# A nanobody against a bacterial cupin domain-containing protein

Target sequence: MEARDIIKKLRLKPLEPEGGYFREIFRSEIEIDARQIRPEYDGMRALFTVIYYLITEDTSSAPHRLLSDEIWFFHTGDPVELLIASPQNKTRRIILGEDILDGQKFQAHIPAGWTQSARLFAVKRGFALVSTVVMPGFEEKDFSLVK

Starting nanobody (VHH): QVQLQESGGGLVQAGGSLRLSCAASGGTSSIGAMAWFRQAPGKAREFAAGISRKGTITDYEDSVKGRFTISRDNAKNTMYLQMNSLKPEDTAVYYCAAARWDILNEHYEESEYHYWGKGTQVTVSS

Modelled complex:
Amino acid sequence: MEARDIIKKLRLKPLEPEGGYFREIFRSEIEIDARQIRPEYDGMRALFTVIYYLITEDTSSAPHRLLSDEIWFFHTGDPVELLIASPQNKTRRIILGEDILDGQKFQAHIPAGWTQSARLFAVKRGFALVSTVVMPGFEEKDFSLVK
Amino acid sequence: QVQLQESGGGLVQAGGSLRLSCAASGGTSSIGAMAWFRQAPGKAREFAAGISRKGTITDYEDSVKGRFTISRDNAKNTMYLQMNSLKPEDTAVYYCAAARWDILNEHYEESEYHYWGKGTQVTVSS
């Protein structure tokens, strides 16, 4: 199974400007006034959104922030190095993958407003497939690149 | 019961190098991740470097990244910390820590570690 087969089968598209490939697979029909959660929101948001996300050998998730909380769920492929940093620039490194007996994790939570970036950790298959959940649901205005 | 013994501390001039060792004994098959913590005078003990059970995942506090290298030799039940380009700010008691074989969430969290050595003093003179 190659990255291009996954892209074709799951109908993934390039994720600009972050990098990698994605498709939104769920958007909650329930909406909430997200201003009640954080004042930075400008109004209503879906309760949550879910995407497939694919990182390949030649792509990465560029450093960025979201207004919302995000959870990554590892499905298959090479392990993923996820680098996150608090607003006070305390850095943390999480390896998503299947080897849970060596400290890899199937999921990781990225708190709202934290900086995040990701890339393949140990390239064997040349890809990693994950899902991410964003709560409140993702809107482009909630995203910003870092550096 | 797991026991950890640090060695290799001492006095060194700024810019110098030291290699710390942590020998584990007693029930070592129950040891998973290991780490070095350090406590400078008058400060809280803080994470310096950590290593997963197989040694494939390492993590470092930002102030030591690029200067310190953690490693382990599971056949010898020993973990090492190679400390290069030492600065006076690296002066501290260095503690070896080990977690039970359970899955660890965070290498840097002191609460994740169940066994501790007594520490070894590292002093870096200017």

The site comprised target strand residues Asn89 to Arg93 and Ile95, the loop from Asp99 to Lys105, and Phe121. The nanobody met it through its CDR2 and CDR3 loops and framework Asp62. Numbering runs sequentially along each chain, not by an antibody scheme. Every structure and outcome here was computed; nothing was measured.

## The target loop around Asp102

The first design combined p.Lys54Arg and p.Ile57Val in CDR2. Lys54 had formed a salt bridge with target Asp99 and touched Asp102, while Ile57 lay against target Ile95, Gly103 and Phe121. So mutated, the nanobody was predicted to bind far less strongly. No reliable pose emerged; arginine's bulkier tip or valine's shorter reach may have spoiled the fit.

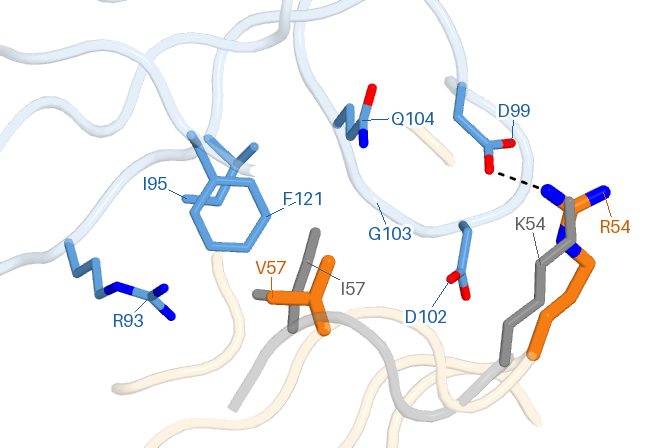
Mutations p.Ile57Val and p.Lys54Arg near target Ile95, Asp99, Asp102 and Phe121, with old side chains gray, new ones orange and target residues blue. Dashes in these pictures mark polar contacts in a single prediction; the discussion ignores those that don't recur across predictions.

Next came p.Thr56Gly, p.Ile103Gly, p.Asn105Asp and p.His107Phe. Thr56 had hydrogen-bonded to target Asp102, Ile103 had touched target Ile100, Asn105 had a backbone hydrogen bond with target Lys105, and His107 had no stable contact. Owing to these mutations, the modelled complex strengthened greatly, and all four were kept. Gly56 held Asp102 through its backbone, while Asp105 retained its bond and also touched target Gly103. Gly103 and Phe107 of the binder made no lasting contact; its Ile57 gained target Gln104 and its Trp101 lost target Leu101. A negative charge near the target's lysine may have helped, but no mutation was tested alone.

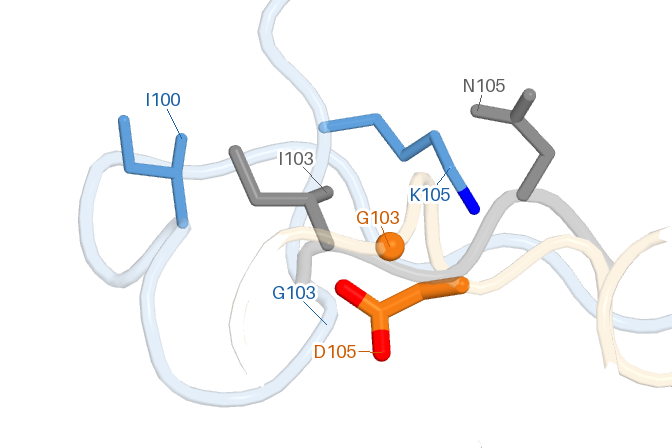
Mutations p.Asn105Asp and p.Ile103Gly with target Ile100, Gly103 and Lys105.

Another design paired p.Gly56Lys with p.Tyr108Phe. Gly56 had bonded to target Asp102, and Tyr108, in CDR3, had rested on target Arg92 and hydrogen-bonded to the Arg93 backbone. In this variant, the predicted interaction was greatly weakened, with no dependable pose. Phenylalanine lacks tyrosine's hydrogen-bonding hydroxyl, and lysine may have crowded the CDR2 turn.

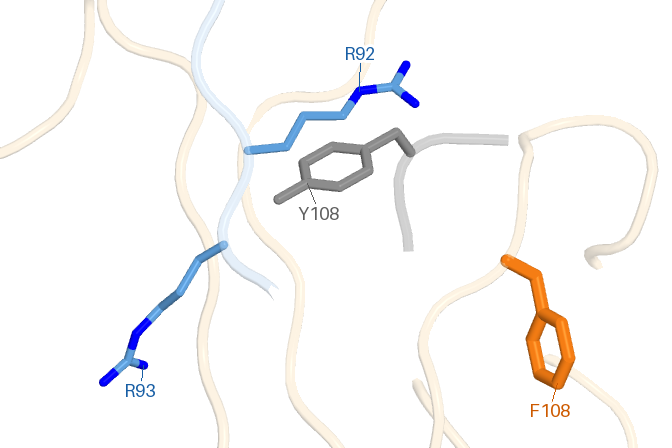
Mutation p.Tyr108Phe, laid onto the earlier pose, with target Arg92 and Arg93.

## The target strand at Arg92 and Arg93

Mutations p.Thr58Ala and p.Tyr108Ser replaced a threonine whose backbone bonded to target Arg93, and that same tyrosine. Against the best design so far, they were predicted to make a much poorer binder. Ala58 kept the backbone bond, but Ser108 lost hold of the target. Although binder Glu106 gained a salt bridge with Arg92, binder Asp59 left Arg93 and Asp62 stopped packing against target Thr91, suggesting a looser grip along the strand.

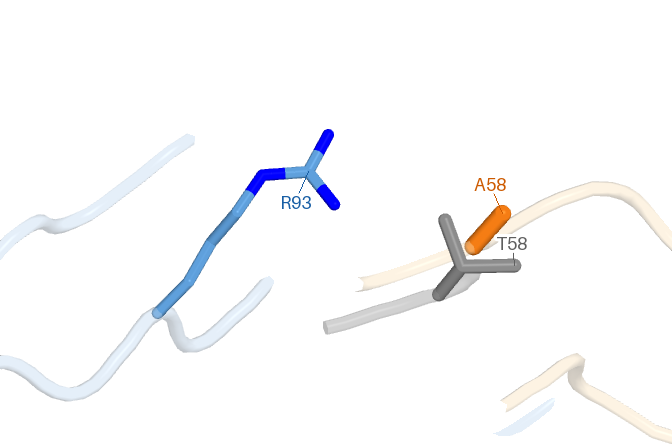
Mutation p.Thr58Ala with target Arg93.

The following design carried p.Lys54Arg, p.Thr58Asp, p.Leu104Ser and p.Asp105Asn. The old residues had respectively bridged to target Asp99, bonded to Arg93, grazed Lys105, and contacted Gly103 and Lys105. If these mutations were made, binding would probably be severely compromised. The model found no convincing pose, as with the earlier Arg54 design, though any of the four could have been responsible.

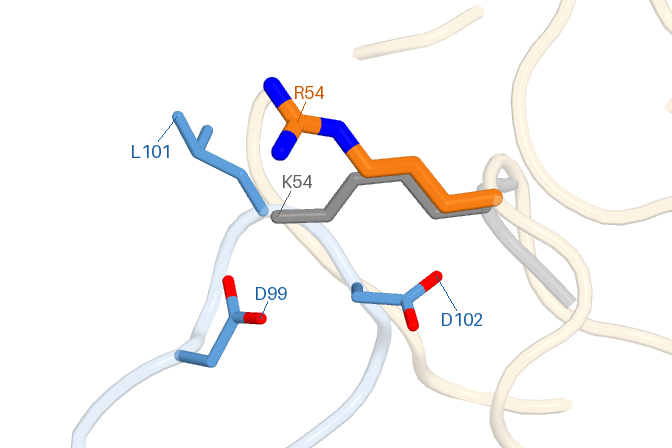
Mutation p.Lys54Arg, laid onto the earlier pose, with target Asp99, Leu101 and Asp102.

Then came p.Thr58Ser and p.Trp101Ile. Thr58 had its backbone bond to target Arg93, whereas Trp101 no longer had a stable contact. With these mutations, the nanobody was predicted to bind more strongly, and it became the best design so far. Ser58 kept the bond and Ile101 made no lasting contact, so the contacts left the gain unexplained.

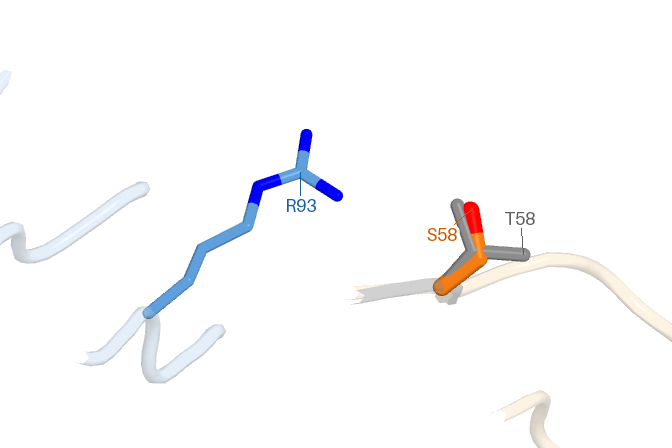
Mutation p.Thr58Ser with target Arg93.

Mutations p.Ser58Phe and p.Tyr108Glu altered the residues lying against target Arg93 and Arg92, respectively. Owing to this pair, the computed complex weakened sharply. Phe58 preserved the backbone bond and binder Glu106 bridged to Arg92, but Glu108 only brushed target Lys90 and Thr91. An opposite charge seemed no substitute for a flat ring against arginine, although Phe58 may have shared the blame.

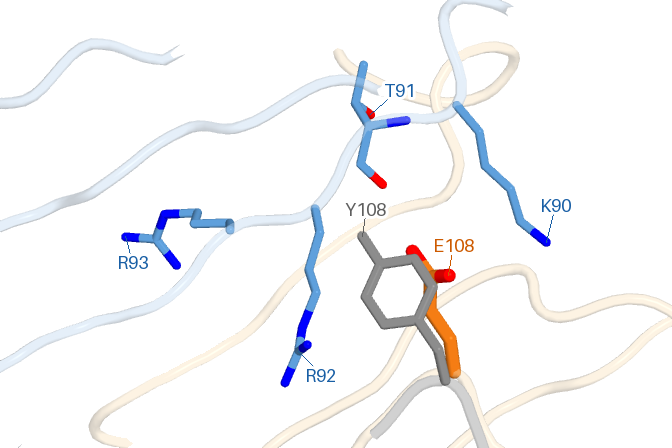
Mutation p.Tyr108Glu with target Lys90, Thr91, Arg92 and Arg93.

## CDR2 and CDR3 across strand and loop

The next design introduced p.Ile57Pro and p.Glu106Tyr. Ile57 had covered target Ile95, Gly103 and Gln104, and Glu106 had a salt bridge with target Lys105. In this variant, the modelled interaction was much weakened and the pose uncertain. Proline may have distorted CDR2, and tyrosine could not supply the charge.

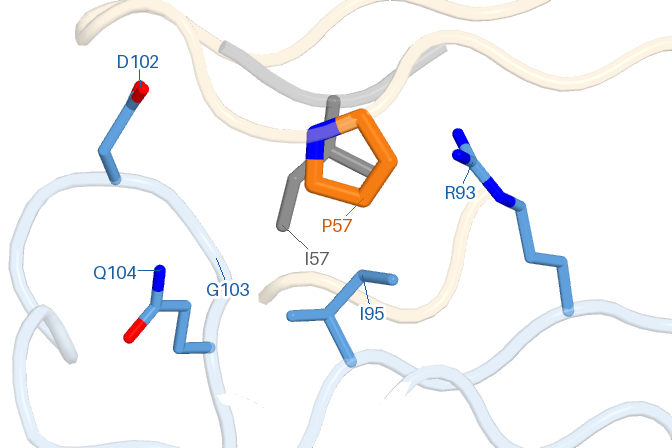
Mutation p.Ile57Pro, laid onto the earlier pose, with target Ile95, Gly103 and Gln104.

Mutations p.Ser52Gln and p.Tyr108Pro replaced a serine hydrogen-bonded to target Asp102 and the ring on target Arg92. Against the best design so far, the predicted result was a far poorer binder. Without a trustworthy pose, one could only infer that glutamine was too long, or that proline removed useful packing and constrained CDR3.

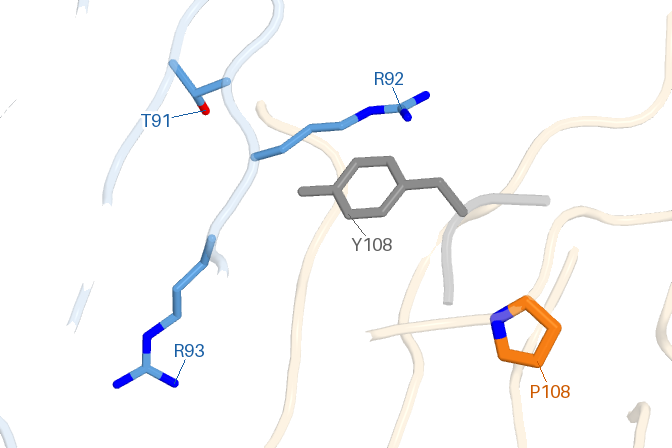
Mutation p.Tyr108Pro, laid onto the earlier pose, with target Thr91, Arg92 and Arg93.

With p.Ser58Arg and p.Tyr108Thr, the positions facing target Arg93 and Arg92 changed again. Were these made, binding would probably be compromised. Arg58 retained the backbone bond, but Thr108 had no stable contact. Binder Glu106 again bridged to Arg92, while Asp59 lost Arg93 and Asp62 lost its bond to the target Thr91 backbone. As with Ser108, removing the ring may have loosened the strand contacts.

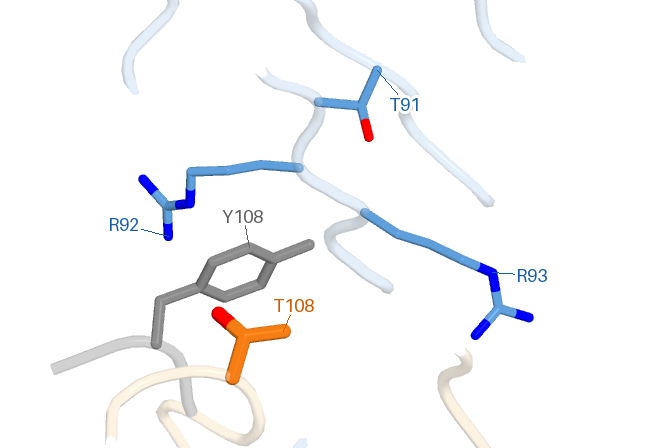
Mutation p.Tyr108Thr with target Thr91, Arg92 and Arg93.

A broader design combined p.Ser52Thr, p.Ser58Gly, p.Asp59Tyr and p.Tyr108Gln. Ser52 had bonded to target Asp102, Ser58 and Asp59 to Arg93, and Tyr108 had lain on Arg92. This nanobody was predicted to bind far less strongly and could not be placed reliably. Disturbing loop and strand contacts together was perhaps too much.

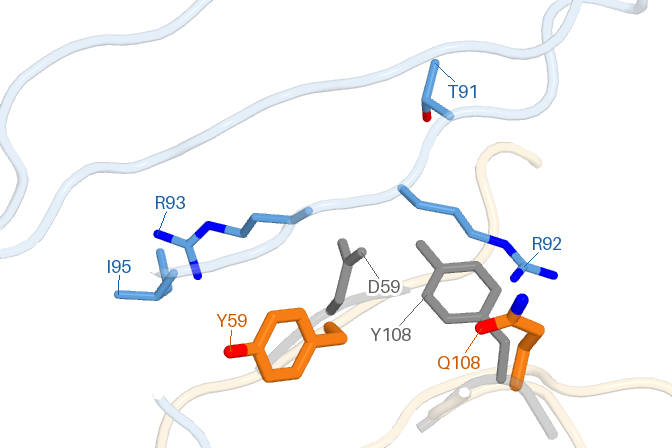
Mutations p.Asp59Tyr and p.Tyr108Gln, laid onto the earlier pose, with target Arg92, Arg93 and Ile95.

Mutations p.Leu104Met and p.Glu106Gln changed two partners of target Lys105, held by a backbone hydrogen bond and a salt bridge, respectively. With both in place, the modelled complex stayed about as strong as before, and neither was adopted. The new residues only skimmed Lys105, suggesting that those two bonds were dispensable.

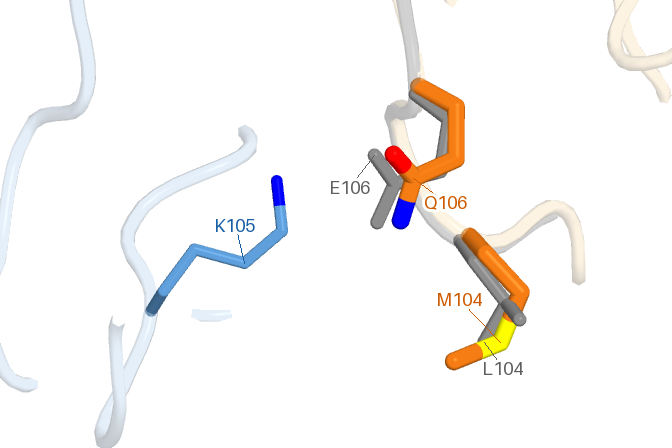
Mutations p.Leu104Met and p.Glu106Gln with target Lys105.

Next were p.Gly55Ala and p.Tyr108Trp. Gly55 had grazed target Asp102, and Tyr108 had covered target Arg92. In this variant, the predicted interaction was greatly weakened, leaving no credible pose. The turn may have needed glycine's flexibility, or the larger ring may not have fitted.

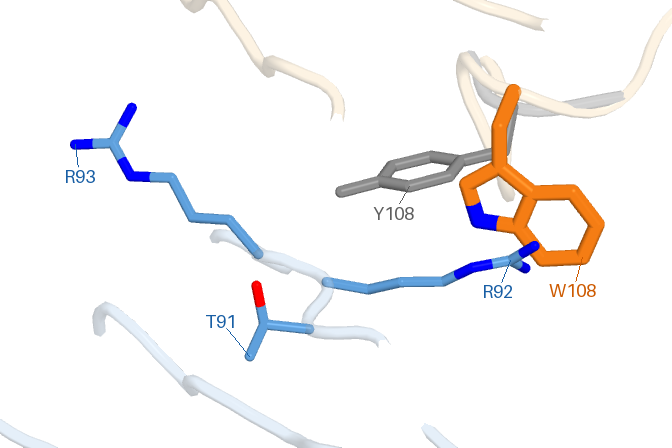
Mutation p.Tyr108Trp, laid onto the earlier pose, with target Thr91, Arg92 and Arg93.

## The surface around target Ile95 and Phe121

Another design joined p.Ile57Trp and p.Asp59Ala. Ile57 had touched target Ile95, Gly103 and Gln104, while Asp59 had lain against target Arg93 and bonded to its backbone. Against the best design so far, the pair was predicted to make a better binder, and both were carried forward. Trp57 spread over Arg93, Ile95, Gly103 and Phe121 and hydrogen-bonded to the target Asp102 backbone; Ala59 made no stable contact. Tryptophan's broad ring and NH donor plausibly suited this partly hydrophobic surface, though its effect was not isolated.

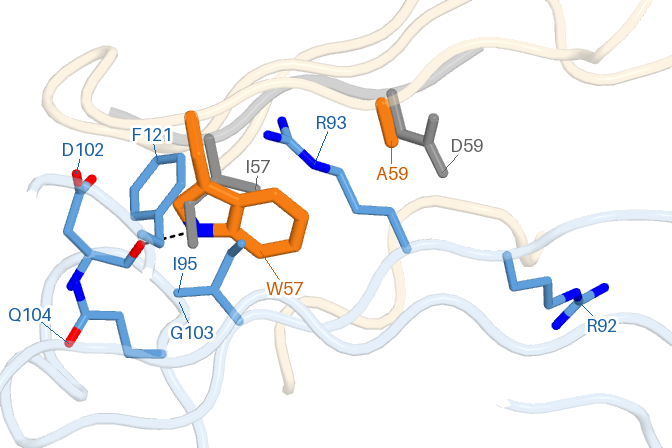
Mutations p.Ile57Trp and p.Asp59Ala with target Arg93, Ile95, Asp102, Gly103 and Phe121.

Mutations p.Asp105Leu and p.Tyr108Phe followed. Asp105 had contacted target Gly103 and Lys105, and Tyr108 had touched Arg92 and bonded to the Arg93 backbone. If these were made, binding would probably be badly compromised. The pose was unresolved, perhaps because both mutations removed polar groups from a polar region.

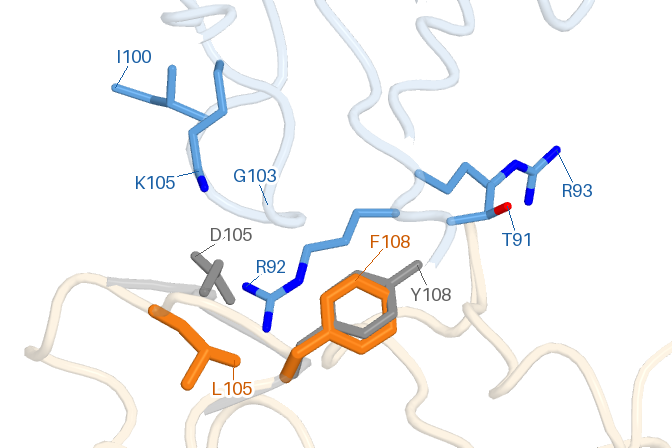
Mutations p.Tyr108Phe and p.Asp105Leu, laid onto the earlier pose, with target Arg92, Arg93, Gly103 and Lys105.

Mutations p.Ala59Phe and p.His114Asp changed two residues without stable target contacts. So mutated, the nanobody was predicted to bind much less strongly. The pose shifted, and Phe59 settled on target Ile95 and Phe121. Binder Trp57 lost Ile95 and its Asp102 backbone bond, instead touching target Pro79 and Asp102 and bonding to Asp99. Binder Lys54 lost its salt bridge, and Asp114 made no lasting contact. The two rings probably competed for one surface.

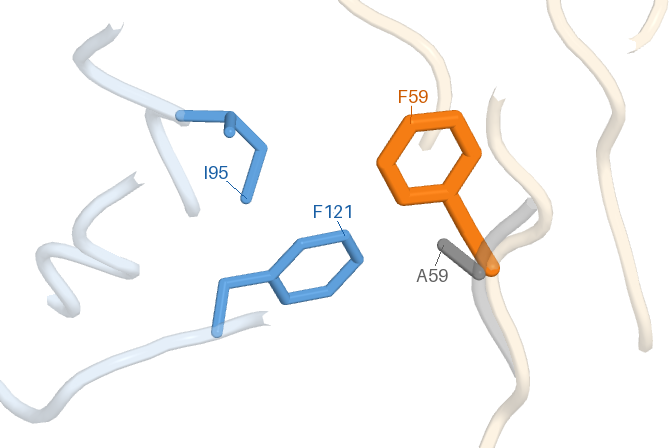
Mutation p.Ala59Phe with target Ile95 and Phe121, the old binder laid onto the new pose.

## What the target wanted

The best design overall carried p.Thr56Gly, p.Ile57Trp, p.Thr58Ser, p.Asp59Ala, p.Trp101Ile, p.Ile103Gly, p.Asn105Asp and p.His107Phe. It was predicted to bind far better than the start, with a confidently modelled interface.

Its sequence: QVQLQESGGGLVQAGGSLRLSCAASGGTSSIGAMAWFRQAPGKAREFAAGISRKGGWSAYEDSVKGRFTISRDNAKNTMYLQMNSLKPEDTAVYYCAAARIDGLDEFYEESEYHYWGKGTQVTVSS

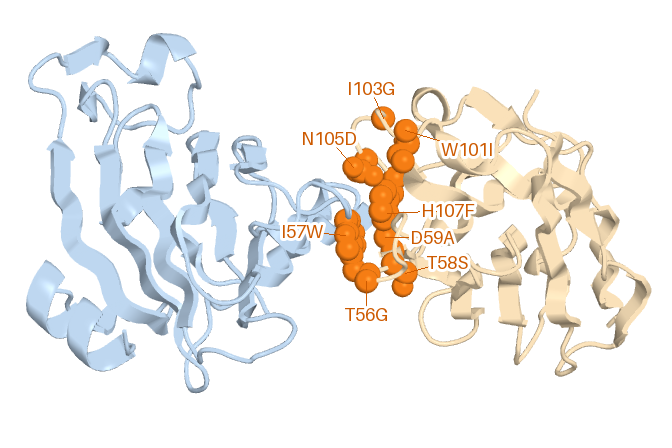
The whole final complex, target pale blue and binder pale orange, with side chains that differ from the start as orange spheres.

The predictions favored a CDR2 that surrounded target Asp102 with hydrogen bonds from Ser52, Arg53, Lys54 and Gly56, with Lys54 also bridging to target Asp99. They favored a large aromatic at binder position 57 over target Ile95 and Phe121, with small side chains at 58 and 59. Along the target strand, binder Ser58 held Arg93 through its backbone, Asp62 held Thr91, and Tyr108 and Glu109 met Arg92 with a ring and a negative charge. Binder Asp105 sat beside target Lys105, while positions 104 and 106 tolerated methionine and glutamine.

The predictions argued against a second ring at binder position 59, arginine at 54, larger residues at 52, 55 or 56, and replacing Tyr108. Every design lacking that tyrosine fared worse, although each also carried another mutation, so these cautions rested on combinations.